# Substitutions in a nanobody against a RelE/ParE family toxin

The starting design was a 117-residue nanobody (VHH), modelled with its binding loops against a *Flavobacterium* toxin of the RelE/ParE family, part of a type II toxin-antitoxin system.

Target sequence: MIRKVIISSKAQNSLVEIAGYIENKFSVNARIIFMKKFRDSVLIASENPKIFPLSLNDKKLHKCVVTKQTSFLYKFNPTKLEIISIFDTRQNPNKIKKDIK

Starting design: QVQLVESGGGLVQPGGSLRLSCAASRSIFGFMDTGWYRQAPGKERESVASHTFEGITNYADSVKGRFTISRDNAKNTVYLQMNSLKPEDTAVYYCTTSAKIFGIESWGQGTQVTVSS

This is the structural model for those sequences.
């Protein structure tokens, strides 16, 4: 069963910033590969949301590792998958601290 | 909830060129498929060109070899370069963007292109 995917404005902004960082640091092709991996991971989670483990930091949320550097946190019900936050360890540390705080 | 603003339309003679621009909000632009549609008076709206976020382009047969779609992710802008314009290209041109996995689809208000002597 595929759930409707909901992504918050804050998570959308993080995704744009991560994709932009990858493009600027590496290449346009690297950004495209990342975007495909992210899309595929979201589709897997939306179909089988229990396949990814609960987050160690918040046991009400699941964590999907997209790449070694990028993960997203989500929750779900029978009809919806909600992406709560997206983070990447390669980004500016001050930006990451703001999102966590 | 992507806001789209088209520009670059106008009056041009046959054989001329125009470059349409469509500026999008910064949110999720890198995951968006983009496209251009047009509607001439008394006709149905038709697809002109599309550009997936993976970089795949498609063109209507009537514009192949004359029109080129491109994007600038740093400016959140998609372009339509229109060369060798013909009177039958006269229409209102609409920019579109979508992110299907998020259920997002947006349309601009359109820009007029008129090709006449």
């Amino acid at each position: 069963m595929i759930r409707k995917v909901i992504i918050s404005s804050k998570a959308q902004n993080s995704l744009v910033e991560i994709a932009g960082y990858i493009e600027n640091k590496f290449s346009v092709n690297a950004r495209i590969i990342f975007m495909k991996k992210f899309r595929d991971s979201v589709l897997i989670a939306s179909e089988n949301p229990k396949i990814f483990p609960l987050s160690l930091n918040d046991k009400k949320l699941h964590k999907c590792v997209v790449t070694k550097q990028t993960s997203f946190l989500y929750k779900f019900n029978p009809t919806k998958l909600e992406i709560i936050s997206i983070f990447d360890t390669r980004q500016n540390p001050n930006k990451i601290k703001k999102d966590i705080k | 909830q992507v806001q789209l603003v088209e520009s670059g339309g106008g009056l041009v003679q046959p054989g001329g060129s125009l470059r349409l621009s469509c500026a999008a909000s910064r949110s999720i632009f890198g995951f968006m498929d983009t496209g251009w549609y047009r509607q001439a008076p008394g006709k149905e709206r038709e697809s002109v060109a599309s550009h997936t976020f993976e970089g795949i382009t498609n063109y209507a047969d009537s514009v192949k070899g004359r029109f080129t779609i491109s994007r600038d992710n740093a400016k959140n802008t998609v372009y339509l370069q229109m060369n060798s314009l013909k009177p039958e290209d006269t229409a209102v041109y609409y920019c579109t963007t979508s992110a299907k996995i998020f259920g997002i689809e947006s349309w601009g208000q359109g820009t007029q292109v008129t090709v006449s002597s």

No experiments stand behind these structures or binding outcomes; all are computed predictions. Residues are numbered sequentially along each chain, not by an antibody scheme.

The binder sat mainly on the target's helices. In CDR1, its Phe31 lay against target Leu15, Met35 and Phe38. In CDR2, Phe53 covered target Met35, Lys36 and Arg39, while Glu54 leaned on Lys36 and formed a salt bridge with Arg39. In CDR3, Ile101 met target Arg39, Val42 and Leu43, and Phe102 reached from target Phe38 to the strand carrying Val5 and Ile7.

Each trial was compared with the working design, meaning the best one found up to that point.

## Trial 1: F31Y+E54N+I101L+F102V

According to the prediction, F31Y+E54N+I101L+F102V made the binder far worse at holding the target. The variant could not be placed reliably, so its contacts were unknown. Three hydrophobic contact residues and a salt-bridging charge had changed together, and no single substitution could be blamed.

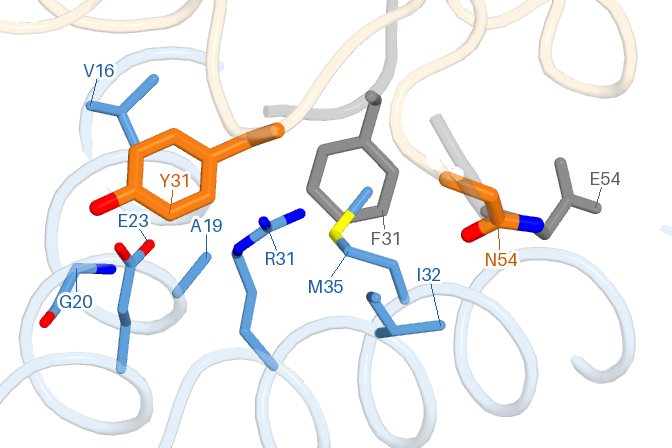
F31Y and E54N near target Val16, Arg31 and Met35, with old side chains in gray, new ones in orange and target residues in blue. Throughout, dashed lines are the polar contacts of just the one model drawn; the text counts only contacts that most of the models share.

## Trial 2: R26F

The computed binding outlook for R26F was strongly negative. Binder Arg26, in CDR1, had made no stable contact with the target, and the variant's position was uncertain, so contacts could not explain the loss.

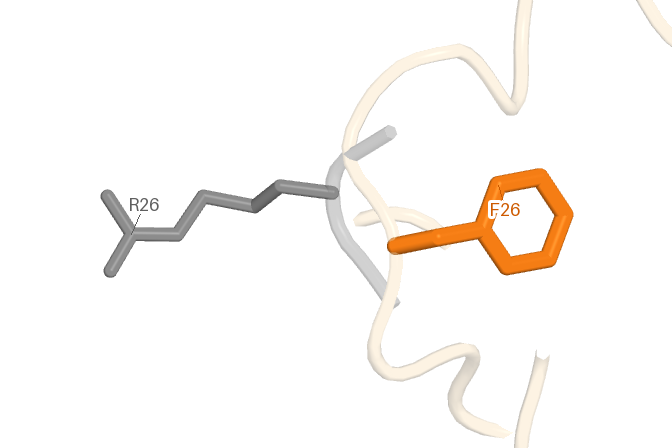
R26F, with the variant laid onto the earlier design's pose.

## Trial 3: F29Y+F31N+E54V+I101Y

With F29Y+F31N+E54V+I101Y introduced, predicted affinity fell sharply, and the starting design was kept. No dependable binding arrangement emerged. Binder Phe29 had lacked lasting contacts, but making Phe31 polar, removing Glu54's charge or enlarging Ile101 could each have disturbed the interface.

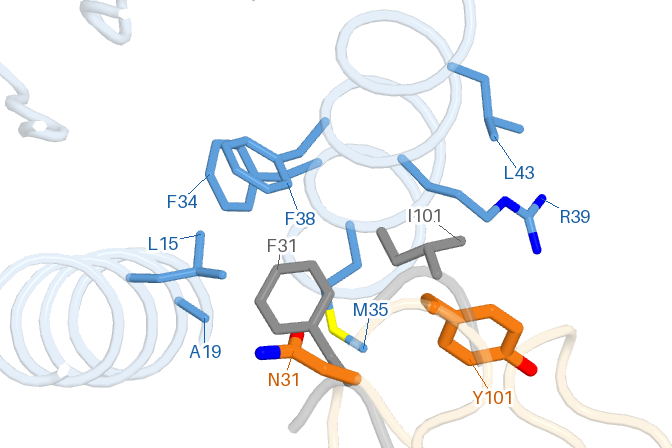
I101Y and F31N laid onto the earlier pose, near target Leu15, Met35, Phe38 and Leu43.

## Trial 4: G30I+F31V+G55E+I104L

Applied to the working design, G30I+F31V+G55E+I104L greatly favored predicted binding, and all four substitutions were carried forward. Binder Gly30 had only grazed target Arg31 and Met35, whereas Ile30 rested against Ala19 and Arg31, with a backbone hydrogen bond to the latter. The smaller Val31 kept target Leu15 and Met35 and exchanged Phe38 for Val16. Where Gly55 had offered no stable contact, Glu55 met target Val28 and formed a salt bridge with Arg31. Leu104, in CDR3, began to brush target Ile7 and Gln12.

Elsewhere, binder Glu54 moved its salt bridge from target Arg39 to Lys36, and the binder's framework Arg71 came near the like-charged target Arg31. Added packing and charge pairing plausibly outweighed that repulsion, though this trial alone could not divide the credit.

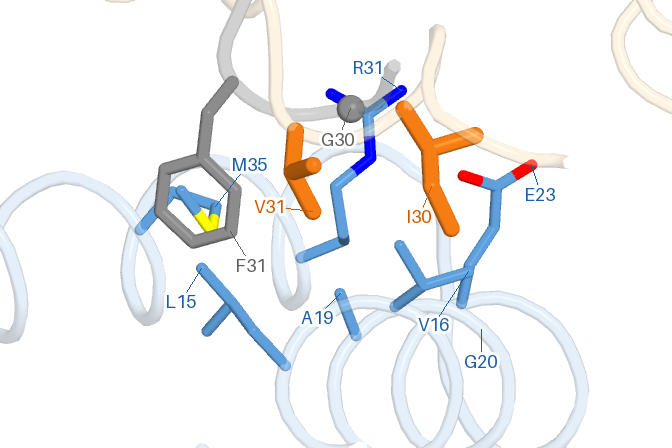
F31V and G30I beside target Leu15, Val16, Ala19, Arg31 and Met35.

## Trial 5: R26T

The R26T variant, set against the working design, was predicted to be a weaker binder. Binder Arg26 now donated hydrogen bonds to target Gln12 and Asn13, which threonine was probably too short to reach. Binder Ile28 gained contact with Gln12, but Ile30 lost target Ala19 and its backbone hydrogen bond, and Val31 lost target Val16.

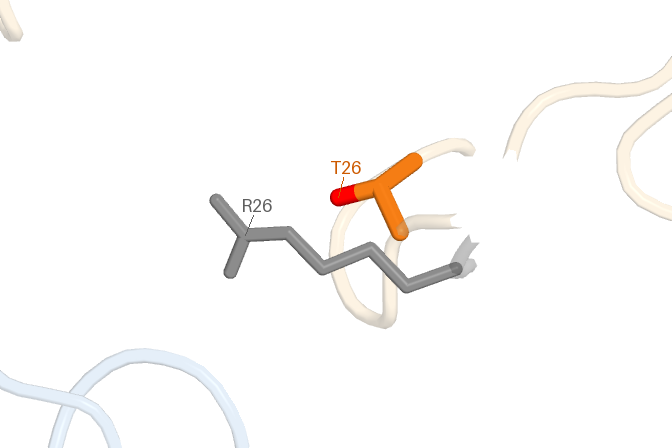
R26T, with the old binder laid onto the new pose.

## Trial 6: I101P

For I101P, expected binding was on par with the working design's, and the substitution was not adopted. Proline retained target Arg39 but gave up Val42 and Leu43. Contacts with target Val5 and Val28 also went, while binder Leu104 settled against target Gln12. The contacts did not explain why these losses cost so little.

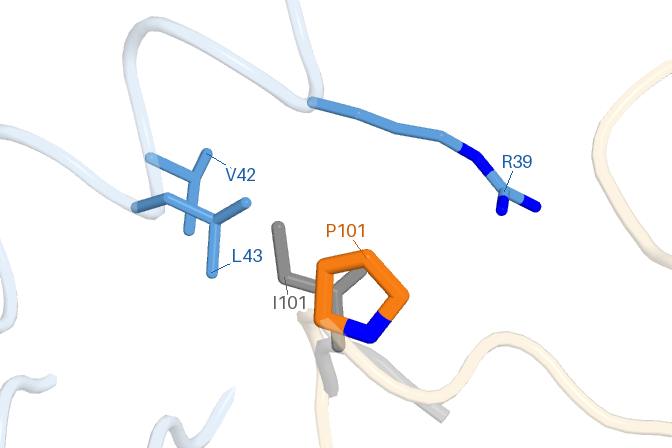
I101P beside target Arg39, Val42 and Leu43.

## Trial 7: S27R+I30V+F53Y+F102Y

According to the prediction, S27R+I30V+F53Y+F102Y made the binder no better or worse at holding the target, so the working design stood. Binder Arg27, like serine, only skimmed target Val16. Val30 lay on target Val16 and Ala19 and kept the backbone hydrogen bond. Tyr53 stayed on target Met35, trading Lys36 for Arg39, while Tyr102 held target Ile7, Leu15 and Phe38 but lost Val5 and Val42. Similar shapes apparently preserved enough packing.

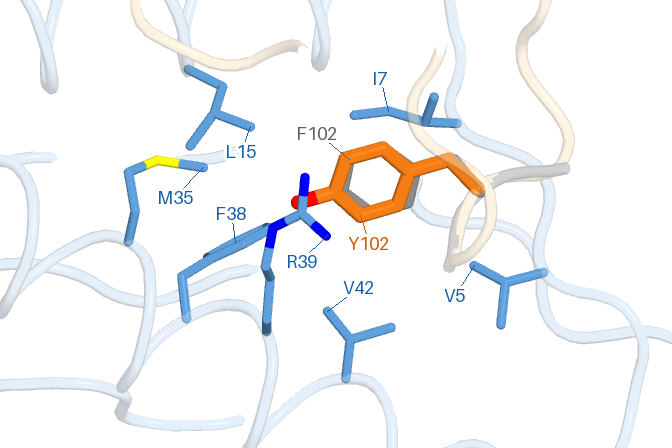
F102Y among target Val5, Ile7, Leu15, Phe38 and Val42.

## Trial 8: L104I

The computed outlook for L104I was neutral, and leucine stayed. Both isomers touched target Ile7 and Gln12 only lightly. This reversal suggested that I104L had contributed little to the gain in trial 4.

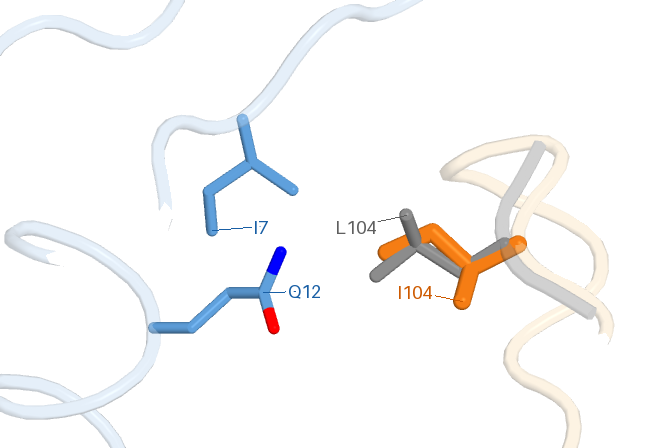
L104I beside target Ile7 and Gln12.

## Trial 9: E55I

With E55I introduced, modelled affinity fell. Binder Glu55 had lain against target Val28 and paired with Arg31, whereas isoleucine made only glancing contact with those residues and Ile32. A hydrophobic side chain seemingly could not make up for the lost salt bridge.

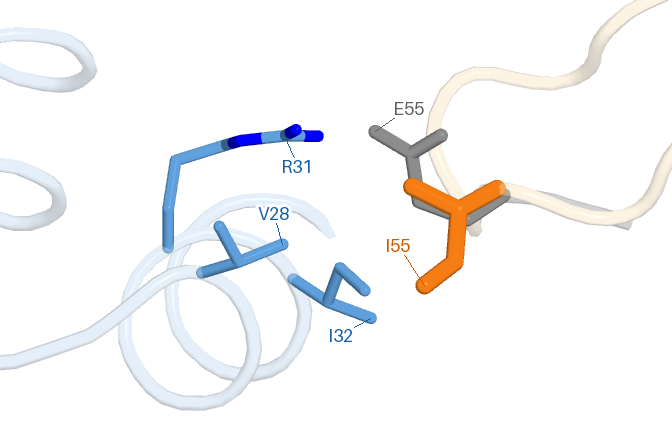
E55I beside target Val28, Arg31 and Ile32.

## Trial 10: V31F+F53W+E54D+L104I

Applied to the working design, V31F+F53W+E54D+L104I was about neutral for predicted binding and was not kept. Binder Phe31 regained target Phe38 in place of Val16, and Trp53 spread across target Ile32, Met35, Lys36 and Arg39. However, the shorter Asp54 lost the salt bridge, Ile104 drifted out of contact, and binder positions 30 and 53 lost their backbone hydrogen bonds to target Arg31. Broader aromatic packing may have offset the polar losses.

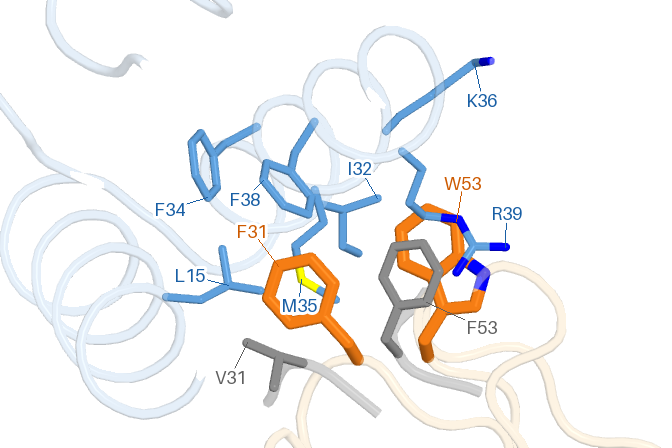
F53W and V31F against target Leu15, Ile32, Met35, Lys36, Phe38 and Arg39.

## Trial 11: V31M

Set against the working design, V31M was a weaker binder in the prediction. Methionine kept target Leu15 and Met35 and reached Phe38 instead of Val16. Binder Ile28 and Ile30 picked up packing, but Arg26 lost its hydrogen bond to target Gln12, and Ile30 lost target Ala19 and its backbone bond to Arg31. Ile30 had suffered the same losses alongside Phe31 in trial 10, suggesting that a larger residue here shifted CDR1, this time without enough compensation.

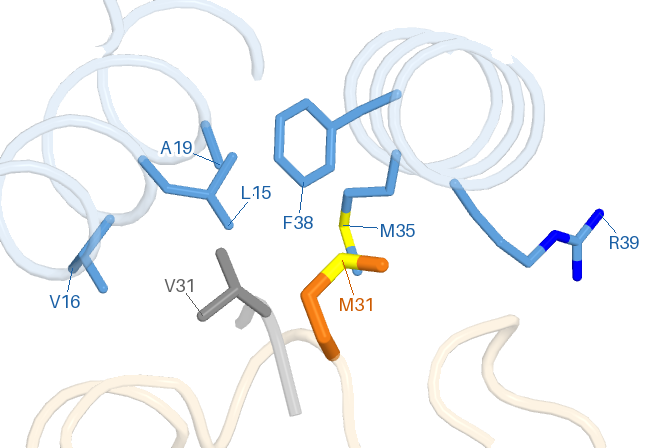
V31M among target Leu15, Val16, Met35 and Phe38.

## Trial 12: E55W

For E55W, binding was expected to be weaker than the working design's. Tryptophan preserved the contact with target Val28 but could not form the salt bridge with Arg31. Binder Arg71 no longer sat near that arginine, yet any relief from repulsion appeared insufficient.

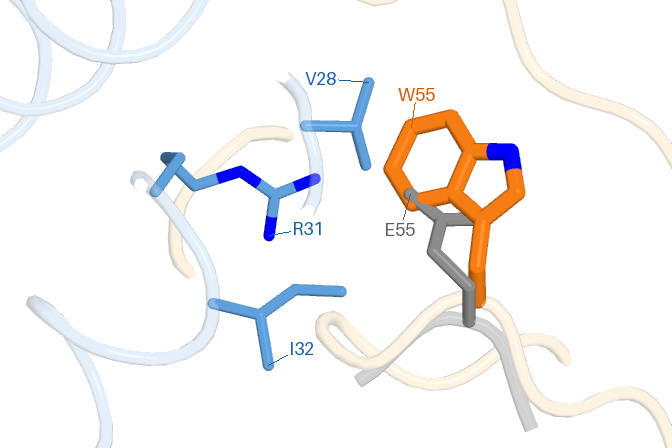
E55W beside target Val28, Arg31 and Ile32.

## Trial 13: E55G

According to the prediction, E55G made the binder worse at holding the target. Glycine merely brushed target Ile32, although binder Ile30 gained target Glu23 and Glu54 gained a salt bridge with target Arg39. This reversal isolated G55E as a contributor to trial 4. Three very different replacements had now fared worse, pointing to the feature they all lacked: negative charge.

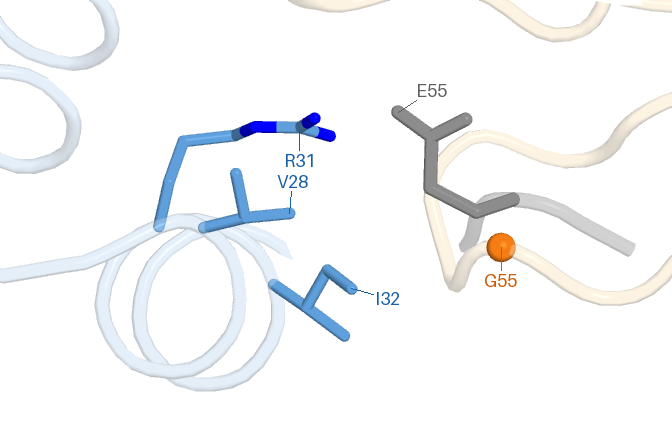
E55G beside target Val28, Arg31 and Ile32.

## Trial 14: F29L

The computed outlook for F29L was positive, and it joined the working design. Neither side chain at this CDR1 position made lasting contact with the target. Its neighbors gained contacts, Ile28 with target Val16 and Ile30 with target Glu23, while Glu55 left target Val28. The smaller leucine may have helped indirectly by letting the loop settle differently.

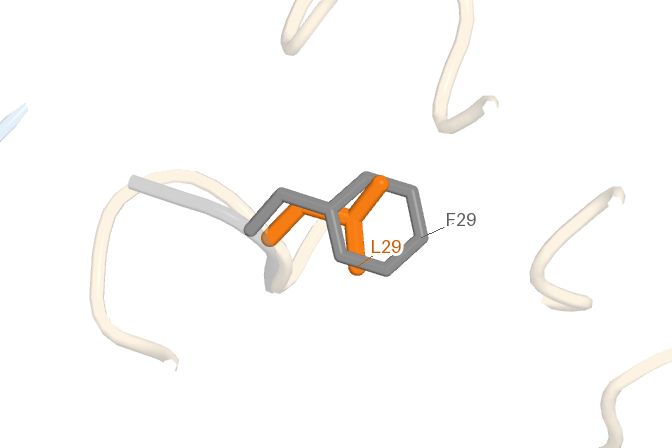
F29L, with no target residue close enough to be drawn.

## Trial 15: R26L+S27M+I28A+G103T

With R26L+S27M+I28A+G103T introduced, predicted affinity fell steeply. Binder Leu26 could not reproduce arginine's hydrogen bonds to target Gln12 and Asn13. Met27 found target Gln12, Ala28 kept target Val16 and Thr103 reached target Lys4, but binder Ile30 and Phe102 lost Val16 and Val42, respectively. The missing hydrogen bonds were one plausible cause among several.

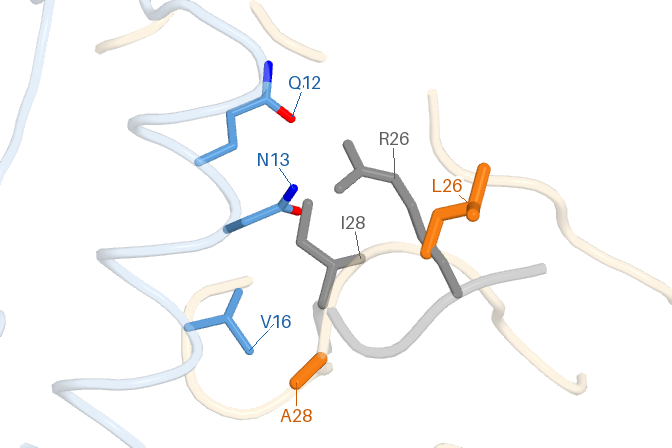
R26L and I28A near target Gln12, Asn13 and Val16.

## Trial 16: E54Q

Applied to the working design, E54Q strongly disfavored modelled binding. Binder Glu54 had rested on target Ile32 and formed a salt bridge with Lys36. Glutamine held neither, though binder Phe53 gained target Arg39. Because glutamine is nearly the same size but neutral, charge was the likely cause. Asp54 in trial 10 had also lost the bridge, but it had kept the charge and come with other substitutions.

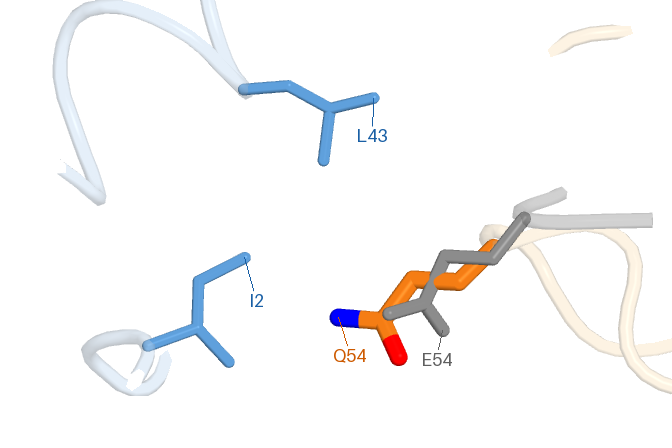
E54Q, with the old binder laid onto the new pose and target Ile2 and Leu43 drawn.

## Trial 17: R26K

The R26K variant was predicted to be roughly equivalent to the working design, and arginine stayed. Lysine kept the hydrogen bond to target Gln12 but not the one to Asn13. A long, positively charged donor seemed sufficient where threonine had not been.

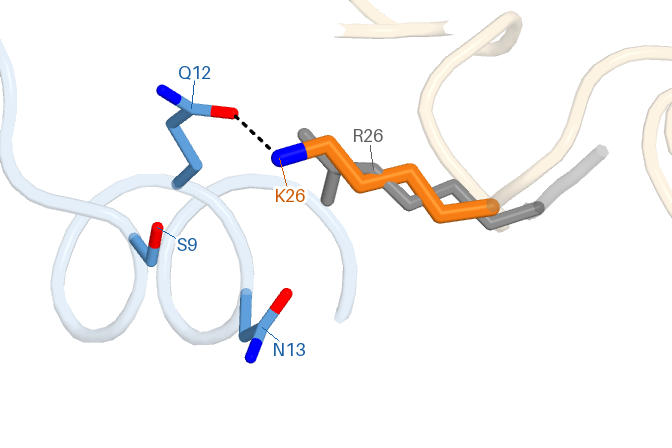
R26K beside target Ser9, Gln12 and Asn13.

## Trial 18: M32L

For M32L, binding was expected to be stronger than the working design's, and the substitution was carried forward. Neither residue at this CDR1 position engaged the target consistently. Binder Phe53 gained target Arg39, while Ile30 lost target Ala19. That exchange did not clearly explain the gain, though the less flexible leucine may have steadied the loops.

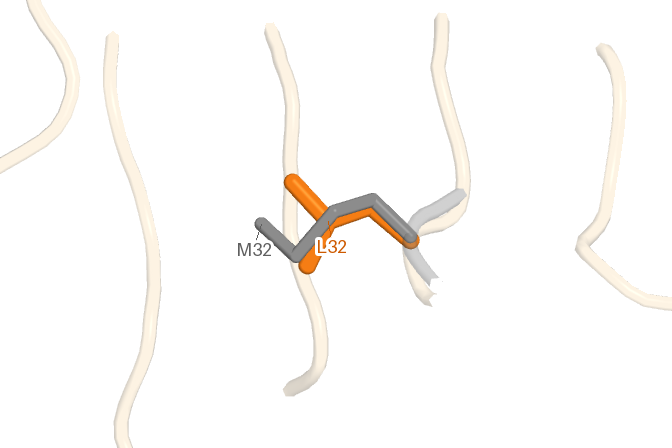
M32L, with no target residue close enough to be drawn.

## Trial 19: G103M

According to the prediction, G103M made the binder worse at holding the target, so glycine stayed. Gly103, in CDR3, had grazed target Val5, whereas methionine leaned on Lys4. Binder Phe102 gained Val5, but Phe53 lost target Arg39 and Leu104 lost target Ile7. A side chain here may have displaced the loop or restricted its backbone.

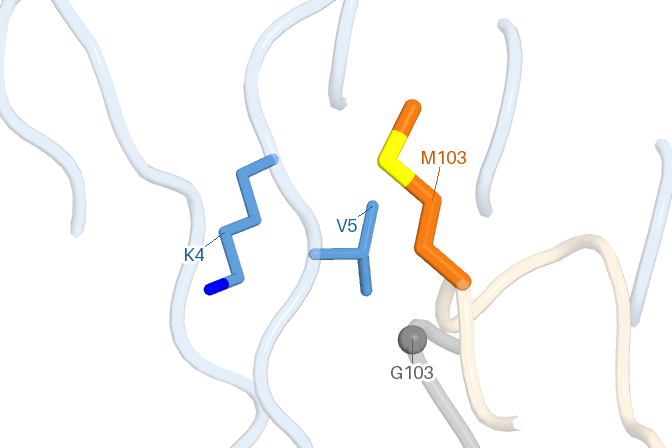
G103M beside target Lys4 and Val5.

## The final design: F29L+G30I+F31V+M32L+G55E+I104L

The best design overall combined the substitutions of trials 4, 14 and 18. It was predicted to bind far better than the start, with a confidently modelled interface.

Final design: QVQLVESGGGLVQPGGSLRLSCAASRSILIVLDTGWYRQAPGKERESVASHTFEEITNYADSVKGRFTISRDNAKNTVYLQMNSLKPEDTAVYYCTTSAKIFGLESWGQGTQVTVSS

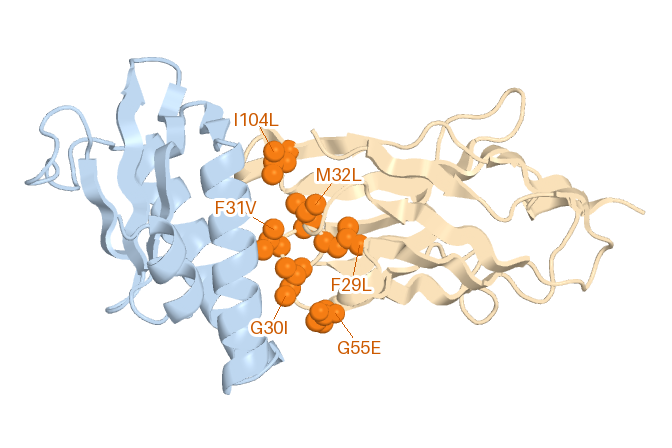
The whole final complex, with the target in pale blue, the binder in pale orange and side chains that differ from the start as orange spheres.

## What this target wants from a binder

The predictions favored a hydrophobic center flanked by polar contacts. Binder Ile28, Ile30 and Val31 supplied branched side chains around target Val16, and an aromatic residue at 53 covered target Met35. In CDR3, an aromatic at 102 met target Ile7, Leu15 and Phe38, supported by Ile101 and Leu104, which each tolerated a substitution. Leucines at 29 and 32 helped without steady contacts of their own.

Among the polar contacts, the predictions favored glutamates at binder positions 54 and 55, facing target Lys36 and Arg31, and arginine or lysine at 26, reaching target Gln12. The changes to avoid were removing either negative charge, especially at 54, placing a short or hydrophobic residue at 26, and introducing methionine at 31 or in place of Gly103.